Designing a nanobody against an Ilumatobacter anti-anti-sigma factor

How does a protein grip a surface that is oily in some places and charged in others? The site on this Ilumatobacter anti-anti-sigma factor is mostly helical, with leucines and isoleucines lying among aspartates, arginines and a glutamine. Burying hydrocarbon is generally favorable, but burying a polar group costs energy unless something replaces its water.

The target sequence is: MSPLGRIRERGDGTTVVDLDGDADLGALPTLHQLLTRAVDRATNVVLVDLDGLTVLDDAALGLVIGAAAAARRRGVELRLVCTEPRRRERLADTRLDQIVPVDDRTTH

The starting nanobody is: QVQLVESGGGLVQPRGSLRLSCAASGFTSSILLISWYRQAPGKEREMVSTIVFVDGFTNYSDSVKGRFTISRDNAKNTVYLHMNSLKPEDTAVYYCNAFAAGGSPWGQGTQVTVSS

Structure prediction before any mutation:
Amino acid sequence: MSPLGRIRERGDGTTVVDLDGDADLGALPTLHQLLTRAVDRATNVVLVDLDGLTVLDDAALGLVIGAAAAARRRGVELRLVCTEPRRRERLADTRLDQIVPVDDRTTH
Amino acid sequence: QVQLVESGGGLVQPRGSLRLSCAASGFTSSILLISWYRQAPGKEREMVSTIVFVDGFTNYSDSVKGRFTISRDNAKNTVYLHMNSLKPEDTAVYYCNAFAAGGSPWGQGTQVTVSS
């Protein structure tokens, strides 16, 4: 079974979550664990890379909102990476881009 | 599903104040955030302010930052937009929008007119 993604550390206090596959209803527990671990480990920034996802539904976006709130409580900034134009438009349509910064380039 | 009703619009003098209300009903426990937008005649609808329900985080457009405050009354399922130091450029129909499970409903809008 695919784990949905992985967490890696950069040397600058950034924790990166590389997501892959479908972030749908069945993946929510795994996505929640990944985001929680990343927020807990990060010292400066959590970077959530959406570019590997095929599916990202509204319930998964709800978990991102919760993770952004948890990051704010720790003084850590949660940011998204999304380069695909249709998905960027959807993030604007759901207003998520108003509360979570969305980058259009990856920094790996 | 979630329904939203705006109220509190009206005619106000420059530098005046006004409070808008966005009353939510229906499946309100599914609401993740509420945003205020406004649309002036001949212009596109633009974001004004957002409040995140889980932790109360707020965001404002540059054009209103420092003059407008968004707040929430959980007991009444209502989000407010407190508008101070109003300018003629703030004249618009103001809408609230929710991001909730199963959709992103809009209210019908409330007119704010700042006399020039």
């Amino acid at each position: 079974m695919s784990p949905l993604g992985r967490i890696r550390e950069r040397g600058d206090g950034t924790t990166v979550v590389d997501l892959d596959g479908d972030a749908d209803l069945g993946a929510l527990p795994t996505l929640h664990q990944l985001l929680t671990r990343a927020v807990d480990r990060a010292t400066n920034v959590v970077l959530v890379d959406l570019d590997g996802l095929t599916v990202l539904d509204d319930a998964a976006l709800g978990l991102v909102i919760g993770a952004a709130a948890a990051a704010r409580r720790r003084g850590v900034e949660l940011r998204l990476v999304c380069t695909e134009p249709r998905r960027r438009e959807r993030l604007a349509d759901t207003r998520l881009d108003q509360i979570v910064p969305v980058d259009d380039r990856t920094t790996h | 599903q979630v329904q939203l009703v705006e109220s509190g619009g009206g005619l106000v003098q420059p530098r005046g104040s006004l409070r808008l209300s966005c009353a939510a009903s229906g499946f309100t426990s599914s609401i993740l955030l509420i945003s205020w937008y406004r649309q002036a005649p001949g212009k596109e609808r633009e974001m004004v302010s957002t409040i995140v329900f889980v932790d109360g985080f707020t965001n404002y457009s540059d054009s209103v930052k420092g003059r407008f405050t968004i707040s929430r009354d959980n007991a009444k399922n209502t989000v407010y937009l407190h508008m101070n130091s109003l300018k003629p450029e703030d004249t618009a129909v103001y809408y609230c929008n929710a991001f909730a499970a199963g959709g992103s409903p809009w209210g019908q809008g409330t007119q704010v007119t700042v006399s020039s």

All structures here are computer models, and every effect on binding is predicted from them rather than measured. Residues are numbered sequentially along each chain, not by an antibody scheme. Mutations are always in the binder, either in its binding loops (CDR1 to CDR3) or in its framework. Each variant is built on and compared with the template, the best design so far.

1. Would Val54→Tyr/Phe57→Trp give us a better binder than the starting design? No, the prediction is a worse one. In the binder's CDR2, Val54 grazes the target's Ala69, while Phe57 lies against the target's Arg72 and Ile99. The variant has no reliable docked position. Larger rings may crowd this region, though we cannot tell which mutation matters.

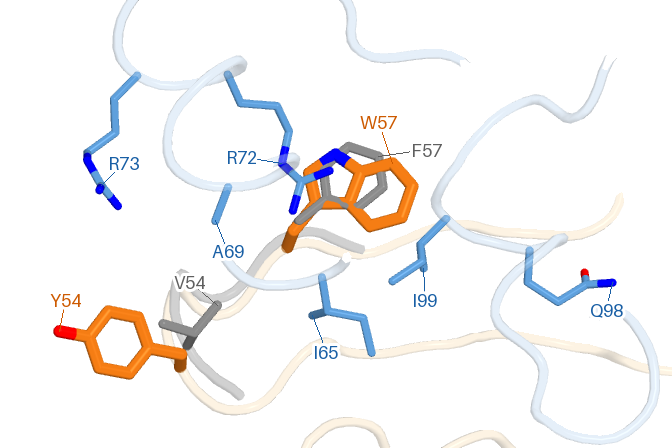
Val54→Tyr/Phe57→Trp overlaid on the template's pose near the target's Ala69, Arg72 and Ile99, with old side chains gray, new ones orange and target residues blue. Throughout, dashed lines are the polar contacts of just the one model drawn; the text counts only contacts that most of the models share.

2. Does Leu33→Ile/Ala100→Val reduce the binder's hold on the target? No, the modelled hold becomes firmer. In CDR1, Leu33 rests on the target's Arg95, whereas Ile33 also reaches its Ile65 and Ile99. In CDR3, Val100 brushes the target's Asp58, where alanine has no steady contact. The binder's Leu32 also gains the target's Gly62, and its Gly102 backbone forms a hydrogen bond to Asp58. Isoleucine's branching may suit the nonpolar patch, but the mutations share the credit, and both enter the template.

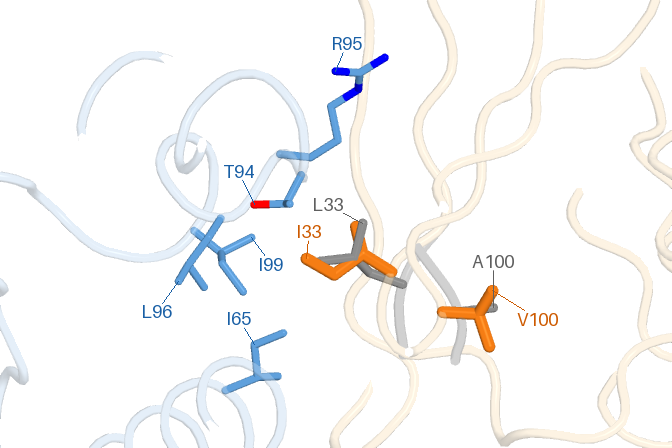
Leu33→Ile/Ala100→Val, with the target's Ile65, Arg95 and Ile99.

3. Would Val52→Pro/Ser104→Gln be likely to compromise the hold? Yes, and severely, the models predict. Val52 in CDR2 sits against the target's Ile99, and Ser104 in CDR3 just meets its Asp93 and Thr94. No dependable pose emerges for the variant. Proline could distort the backbone or glutamine could need too much room, and the pair cannot be separated.

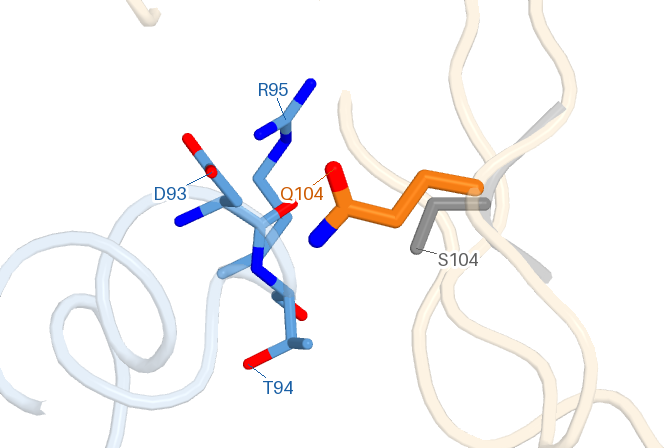
Ser104→Gln overlaid on the template's pose beside the target's Asp93, Thr94 and Arg95.

4. Would ordering Leu32→Tyr get us a better binder? Yes, it is predicted to be better. This CDR1 position touches the target's Gly62 and Ile65 both before and after, so the contacts alone do not explain the gain. Glycine leaves an open patch on a helix, which tyrosine's flat ring may cover well. Tyr32 joins the template.

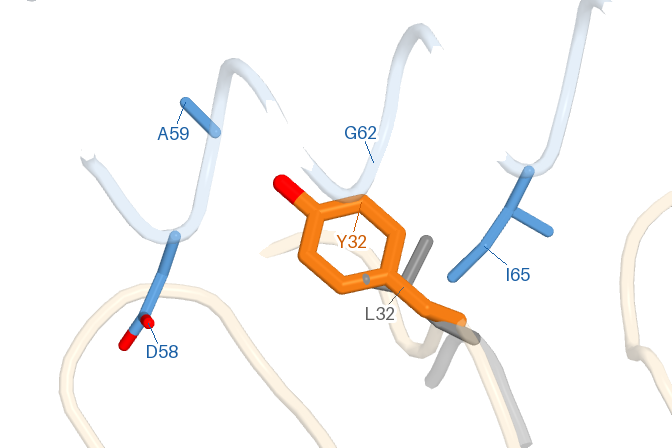
Leu32→Tyr, with the target's Asp58, Ala59, Gly62 and Ile65.

5. Does Phe99→Ser/Ala101→Lys loosen the binder's grip? Yes, the computed grip is far weaker. In CDR3, Phe99 spreads across the target's Asp58, Leu61, Ile65 and Thr94, while Ala101 only skims Asp58. The variant fails to dock convincingly. Losing the ring plausibly costs more than a lysine near an aspartate could repay, though this pair alone cannot show that.

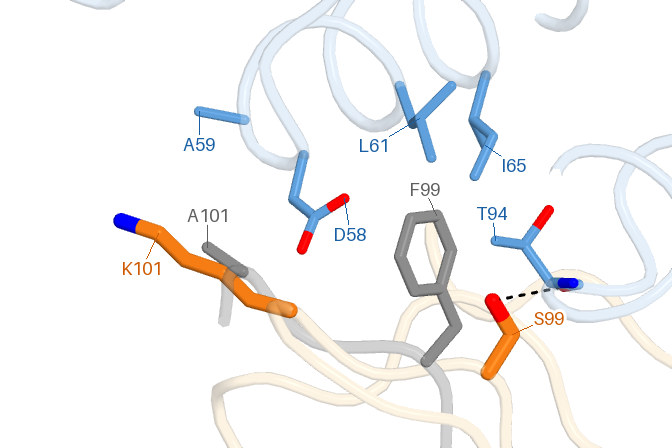
Phe99→Ser/Ala101→Lys, with the target's Asp58, Leu61, Ile65 and Thr94.

6. Is Ile33→Val/Asn59→Tyr likely to undermine the hold? Yes, a large loss is predicted. In the current template, Ile33 nestles among the target's Ile65, Arg95, Leu96 and Ile99, and Asn59 in CDR2 hydrogen-bonds to the target's Gln98, including its backbone. The variant's placement is uncertain. Valine may underfill the patch, or tyrosine may be too bulky beside Gln98.

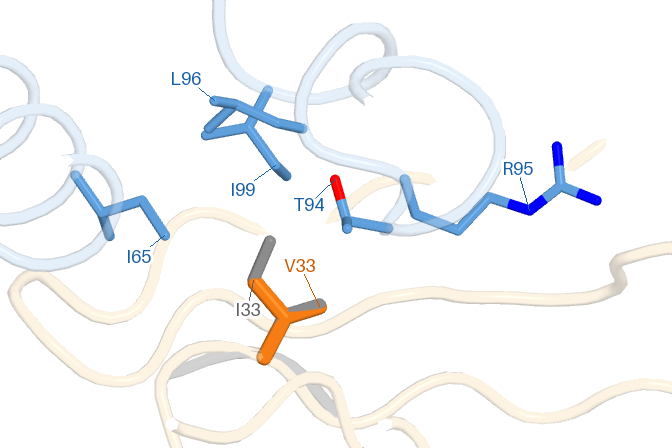
Ile33→Val overlaid on the template's pose among the target's Ile65, Arg95, Leu96 and Ile99.

7. Would Ile33→Leu/Phe57→Arg improve on the template? No, it is predicted to be far worse. Neither Ile33's nonpolar packing nor Phe57's contact with the target's Arg72 and Ile99 can be followed into the variant, which has no trustworthy pose. The starting design docks with Leu33, so suspicion falls on Arg57, a positive charge introduced near Arg72, but that is an inference.

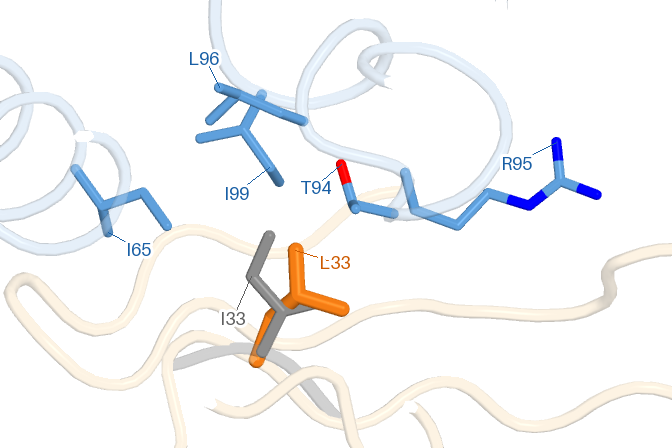
Ile33→Leu overlaid on the template's pose, with the target's Ile65, Arg95, Leu96 and Ile99.

8. Does Asp55→Glu reduce how well the binder holds on? Yes, the predicted hold falls sharply. Asp55 in CDR2 rests on the target's Ala69 and forms a salt bridge with its Arg72. Glutamate keeps the charge and adds only a methylene, yet the models find no convincing pose. This suggests that the length and shape of the side chain matter here, and that charge alone is not enough.

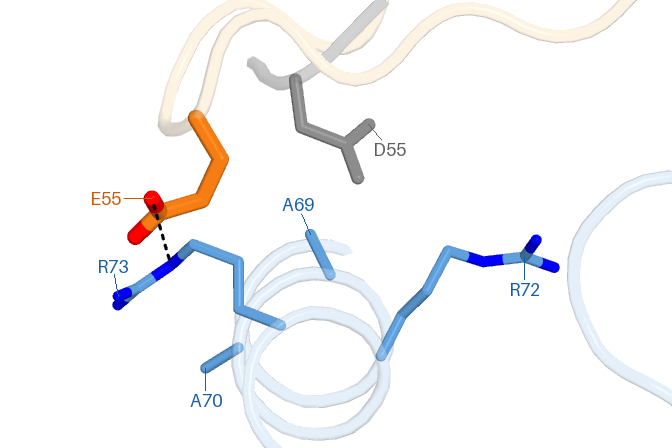
Asp55→Glu, with the target's Ala69, Arg72 and Arg73.

9. Would Tyr32→Val/Asp55→Phe compromise the hold? Yes, the expected loss is large. The binder adopts a different pose, with Val32 on the target's Gly62 and Gly66 where Tyr32 covers Gly62 and Ile65. Phe55 lies on the target's Ile65 and Leu96, and Asp55's salt bridge to Arg72 is gone. The new nonpolar contacts apparently do not make up for the old arrangement.

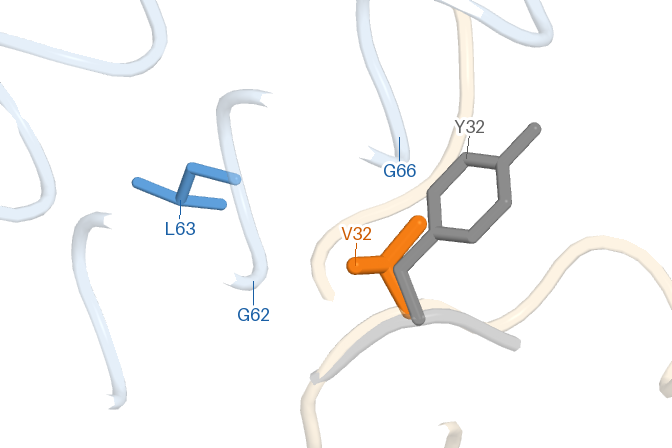
Tyr32→Val near the target's Gly62, Leu63 and Gly66, with the template overlaid on the variant's pose.

10. Would ordering Asn59→Ser give us a better binder? No, the models rate it about equivalent. Asn59 hydrogen-bonds to the target's Gln98, whereas the shorter serine hardly reaches it. That bonding seems to add little overall, perhaps because water serves these polar groups nearly as well. The template keeps Asn59.

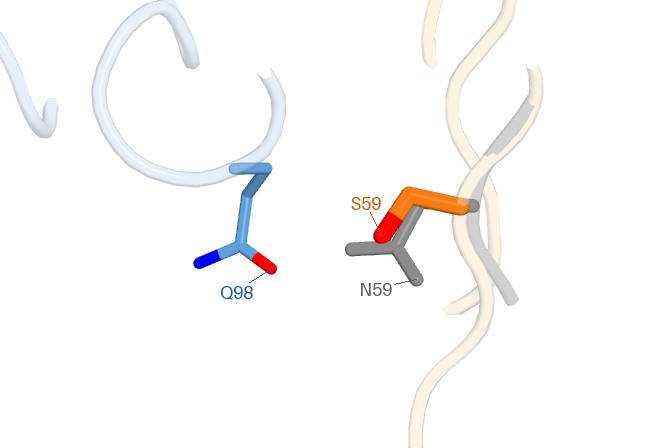
Asn59→Ser beside the target's Gln98.

11. Does Tyr32→Val/Asp55→Trp weaken the grip? Yes, the modelled grip is much poorer. The variant gives up the ring over the target's Gly62 and Ile65 along with the carboxylate paired with its Arg72, and it settles into no credible pose. Either loss could be responsible, as could tryptophan's bulk near the target's Ala69.

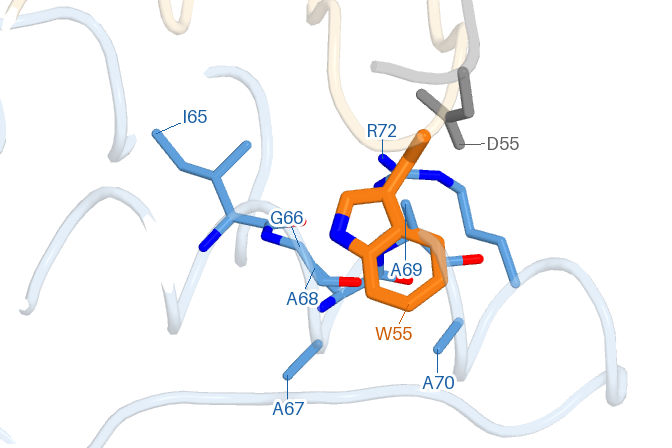
Asp55→Trp overlaid on the template's pose near the target's Ile65, Ala69 and Arg72.

12. Would Phe99→Ser on its own put the hold at risk? Yes, the prediction is far worse. Phe99's contacts with the target's Asp58, Leu61, Ile65 and Thr94 give way to no reliable docking at all. This mutation is therefore enough to account for the result in variant 5, presumably because a small polar side chain cannot cover that largely nonpolar surface.

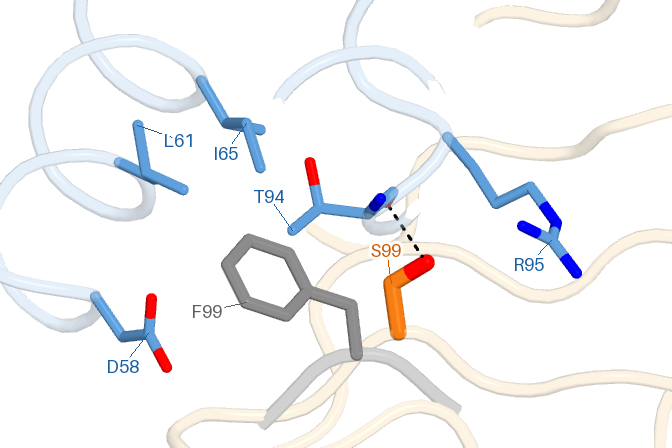
Phe99→Ser, with the target's Asp58, Leu61, Ile65 and Thr94.

13. Would Tyr32→Lys make a better binder? No, the computed result is a far worse one. Where Tyr32 lies across the target's Gly62 and Ile65, lysine makes only glancing contact with Ile65. A flexible, charged chain is probably a poor cover for a patch that offers it no charged partner.

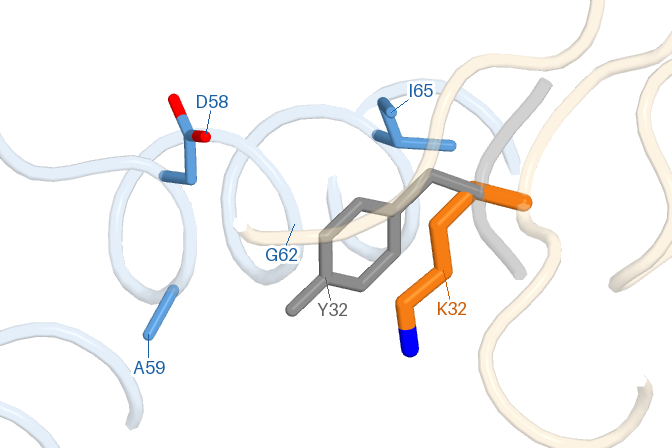
Tyr32→Lys, with the target's Asp58, Ala59, Gly62 and Ile65.

14. Does Val100→Lys/Ala101→His reduce the hold? Yes, it is predicted to weaken. Both original CDR3 residues lightly touch the target's Asp58. Lys100 does no more than that and forms no salt bridge, while His101 comes to rest on the target's Ala59. These contacts do not explain the decline, but they show that a nearby opposite charge need not pair up.

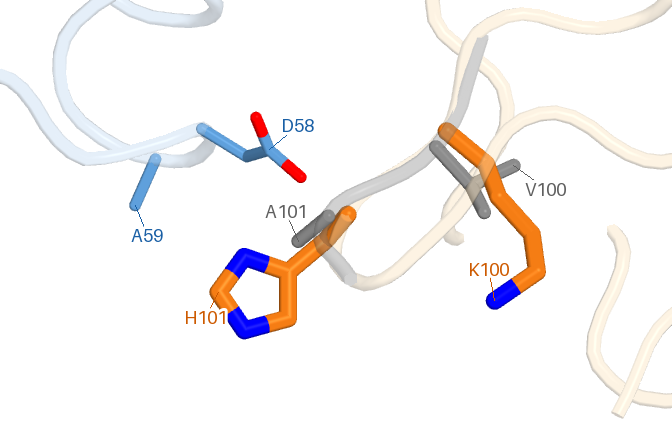
Val100→Lys/Ala101→His beside the target's Asp58 and Ala59.

15. Is Tyr32→Trp/Phe99→Val likely to compromise the hold? Yes, a steep drop is predicted. In the template, both rings press on the target's Ile65, with Tyr32 extending to Gly62 and Phe99 to Asp58, Leu61 and Thr94. The variant cannot be placed with confidence. Valine may be too small despite being nonpolar, or tryptophan too large despite being aromatic.

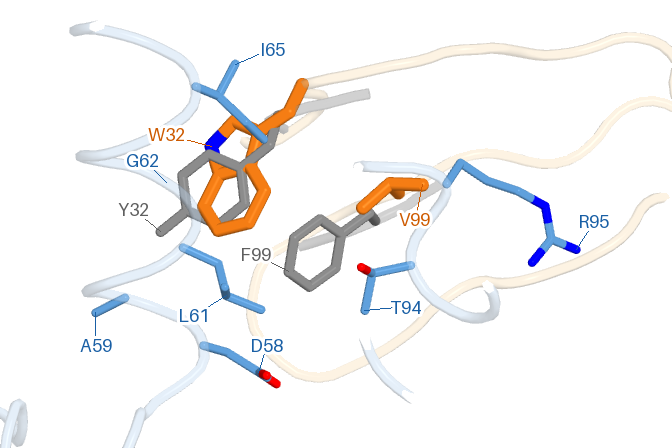
Tyr32→Trp/Phe99→Val, with the target's Leu61, Gly62, Ile65 and Thr94.

16. Would ordering Thr50→Tyr/Phe99→Asn get us a better binder? No, we would expect a far worse one. Thr50 in CDR2 only grazes the target's Ile99, while the binder's Phe99 covers the patch around the target's Leu61 and Ile65. The variant yields no clear pose. Asparagine likely shares serine's shortcomings at position 99, and the separate effect of Tyr50 is unknown.

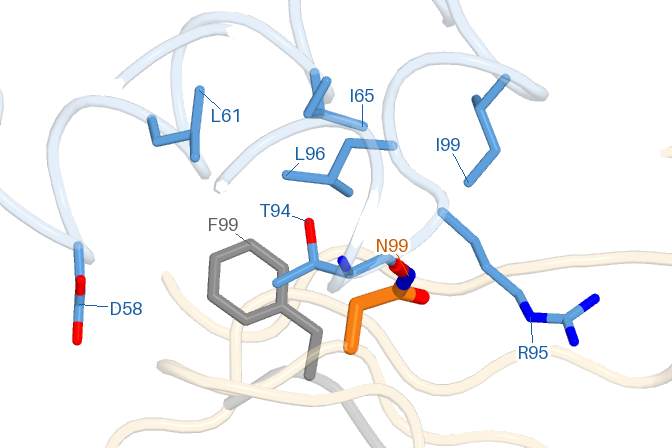
Phe99→Asn, with the target's Asp58, Leu61, Ile65 and Thr94.

17. Does Gly56→Asp/Asn97→Thr loosen the hold? No, the predicted hold tightens. Asn97 in CDR3 hydrogen-bonds to the target's Arg95 in the starting design, but has no steady contact in the current template. Thr97 both bonds to Arg95 and packs against it, as suits a side chain with a hydroxyl and a methyl. Position 56 in CDR2 makes no lasting contact either way, so threonine is the likelier contributor, though it is not tested alone. Both mutations enter the template.

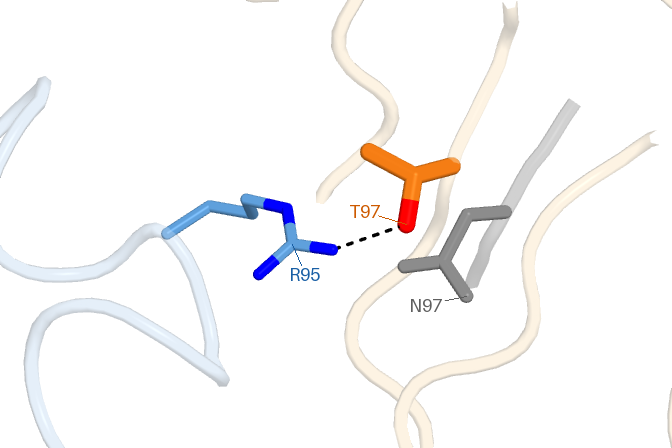
Asn97→Thr beside the target's Arg95.

18. Would Phe57→Val/Gly102→Tyr compromise the hold? Yes, the models predict a large loss. Phe57 leans on the target's Arg72 and Ile99, and the backbone of Gly102 in CDR3 hydrogen-bonds to the target's Asp58. No reliable pose is found for the variant. Valine may lack the ring's reach, or replacing glycine may disturb the loop shape behind that bond.

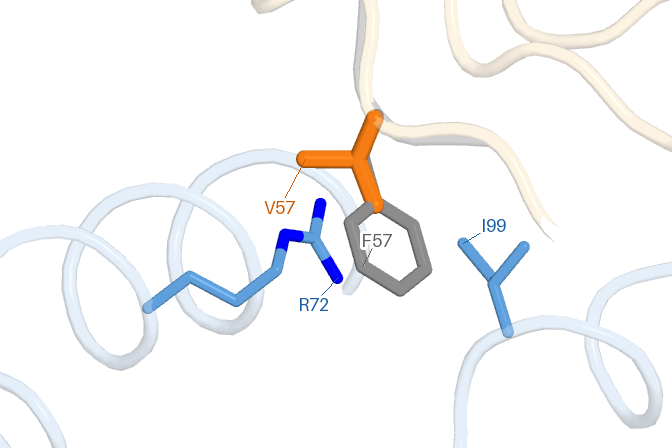
Phe57→Val overlaid on the template's pose beside the target's Arg72 and Ile99.

The best design overall is variant 17, which carries Leu32→Tyr/Leu33→Ile/Gly56→Asp/Asn97→Thr/Ala100→Val. It is predicted to bind far better than the starting design, although its modelled interface is only moderately certain.

Its sequence is: QVQLVESGGGLVQPRGSLRLSCAASGFTSSIYIISWYRQAPGKEREMVSTIVFVDDFTNYSDSVKGRFTISRDNAKNTVYLHMNSLKPEDTAVYYCTAFVAGGSPWGQGTQVTVSS

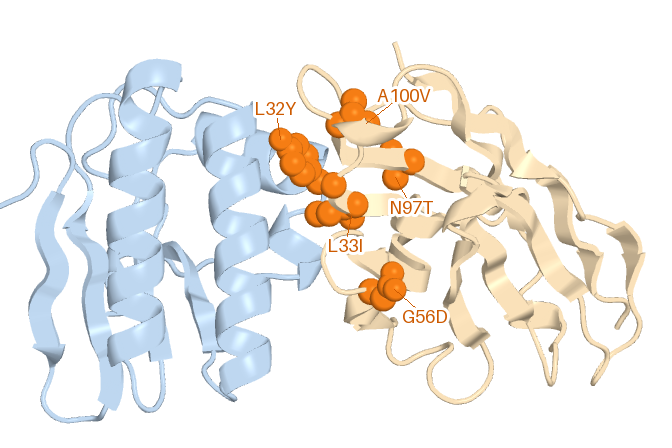
The whole final complex, with the target pale blue, the binder pale orange and side chains that differ from the start as orange spheres.

So what does this target want? The predictions favor closely fitted nonpolar side chains around its Ile65: the binder's Tyr32 over Gly62, Phe99 across Leu61 and Thr94, and Ile33 reaching toward Arg95 and Ile99. The binder's Val52 and Phe57 also cover the target's Ile99, and its framework supplies Tyr37 and Trp106 against Arg95 and Met47 against Gln98.

Among polar contacts, the models favor a short acid, Asp55, opposite the target's Arg72. The best design also pairs Thr97 with the target's Arg95 and the Gly102 backbone with its Asp58. Binder position 59 accepts serine about as well as asparagine.

The clearest things to avoid in the binder, because each is predicted to do harm alone, are lysine at 32, glutamate at 55 and serine at 99. Every variant that replaces Phe57 or Phe99, or moves away from Ile33, also fares worse, though most carry a second mutation. At this site, the predictions favor side chains of the right size and shape over added bulk or a merely plausible charge.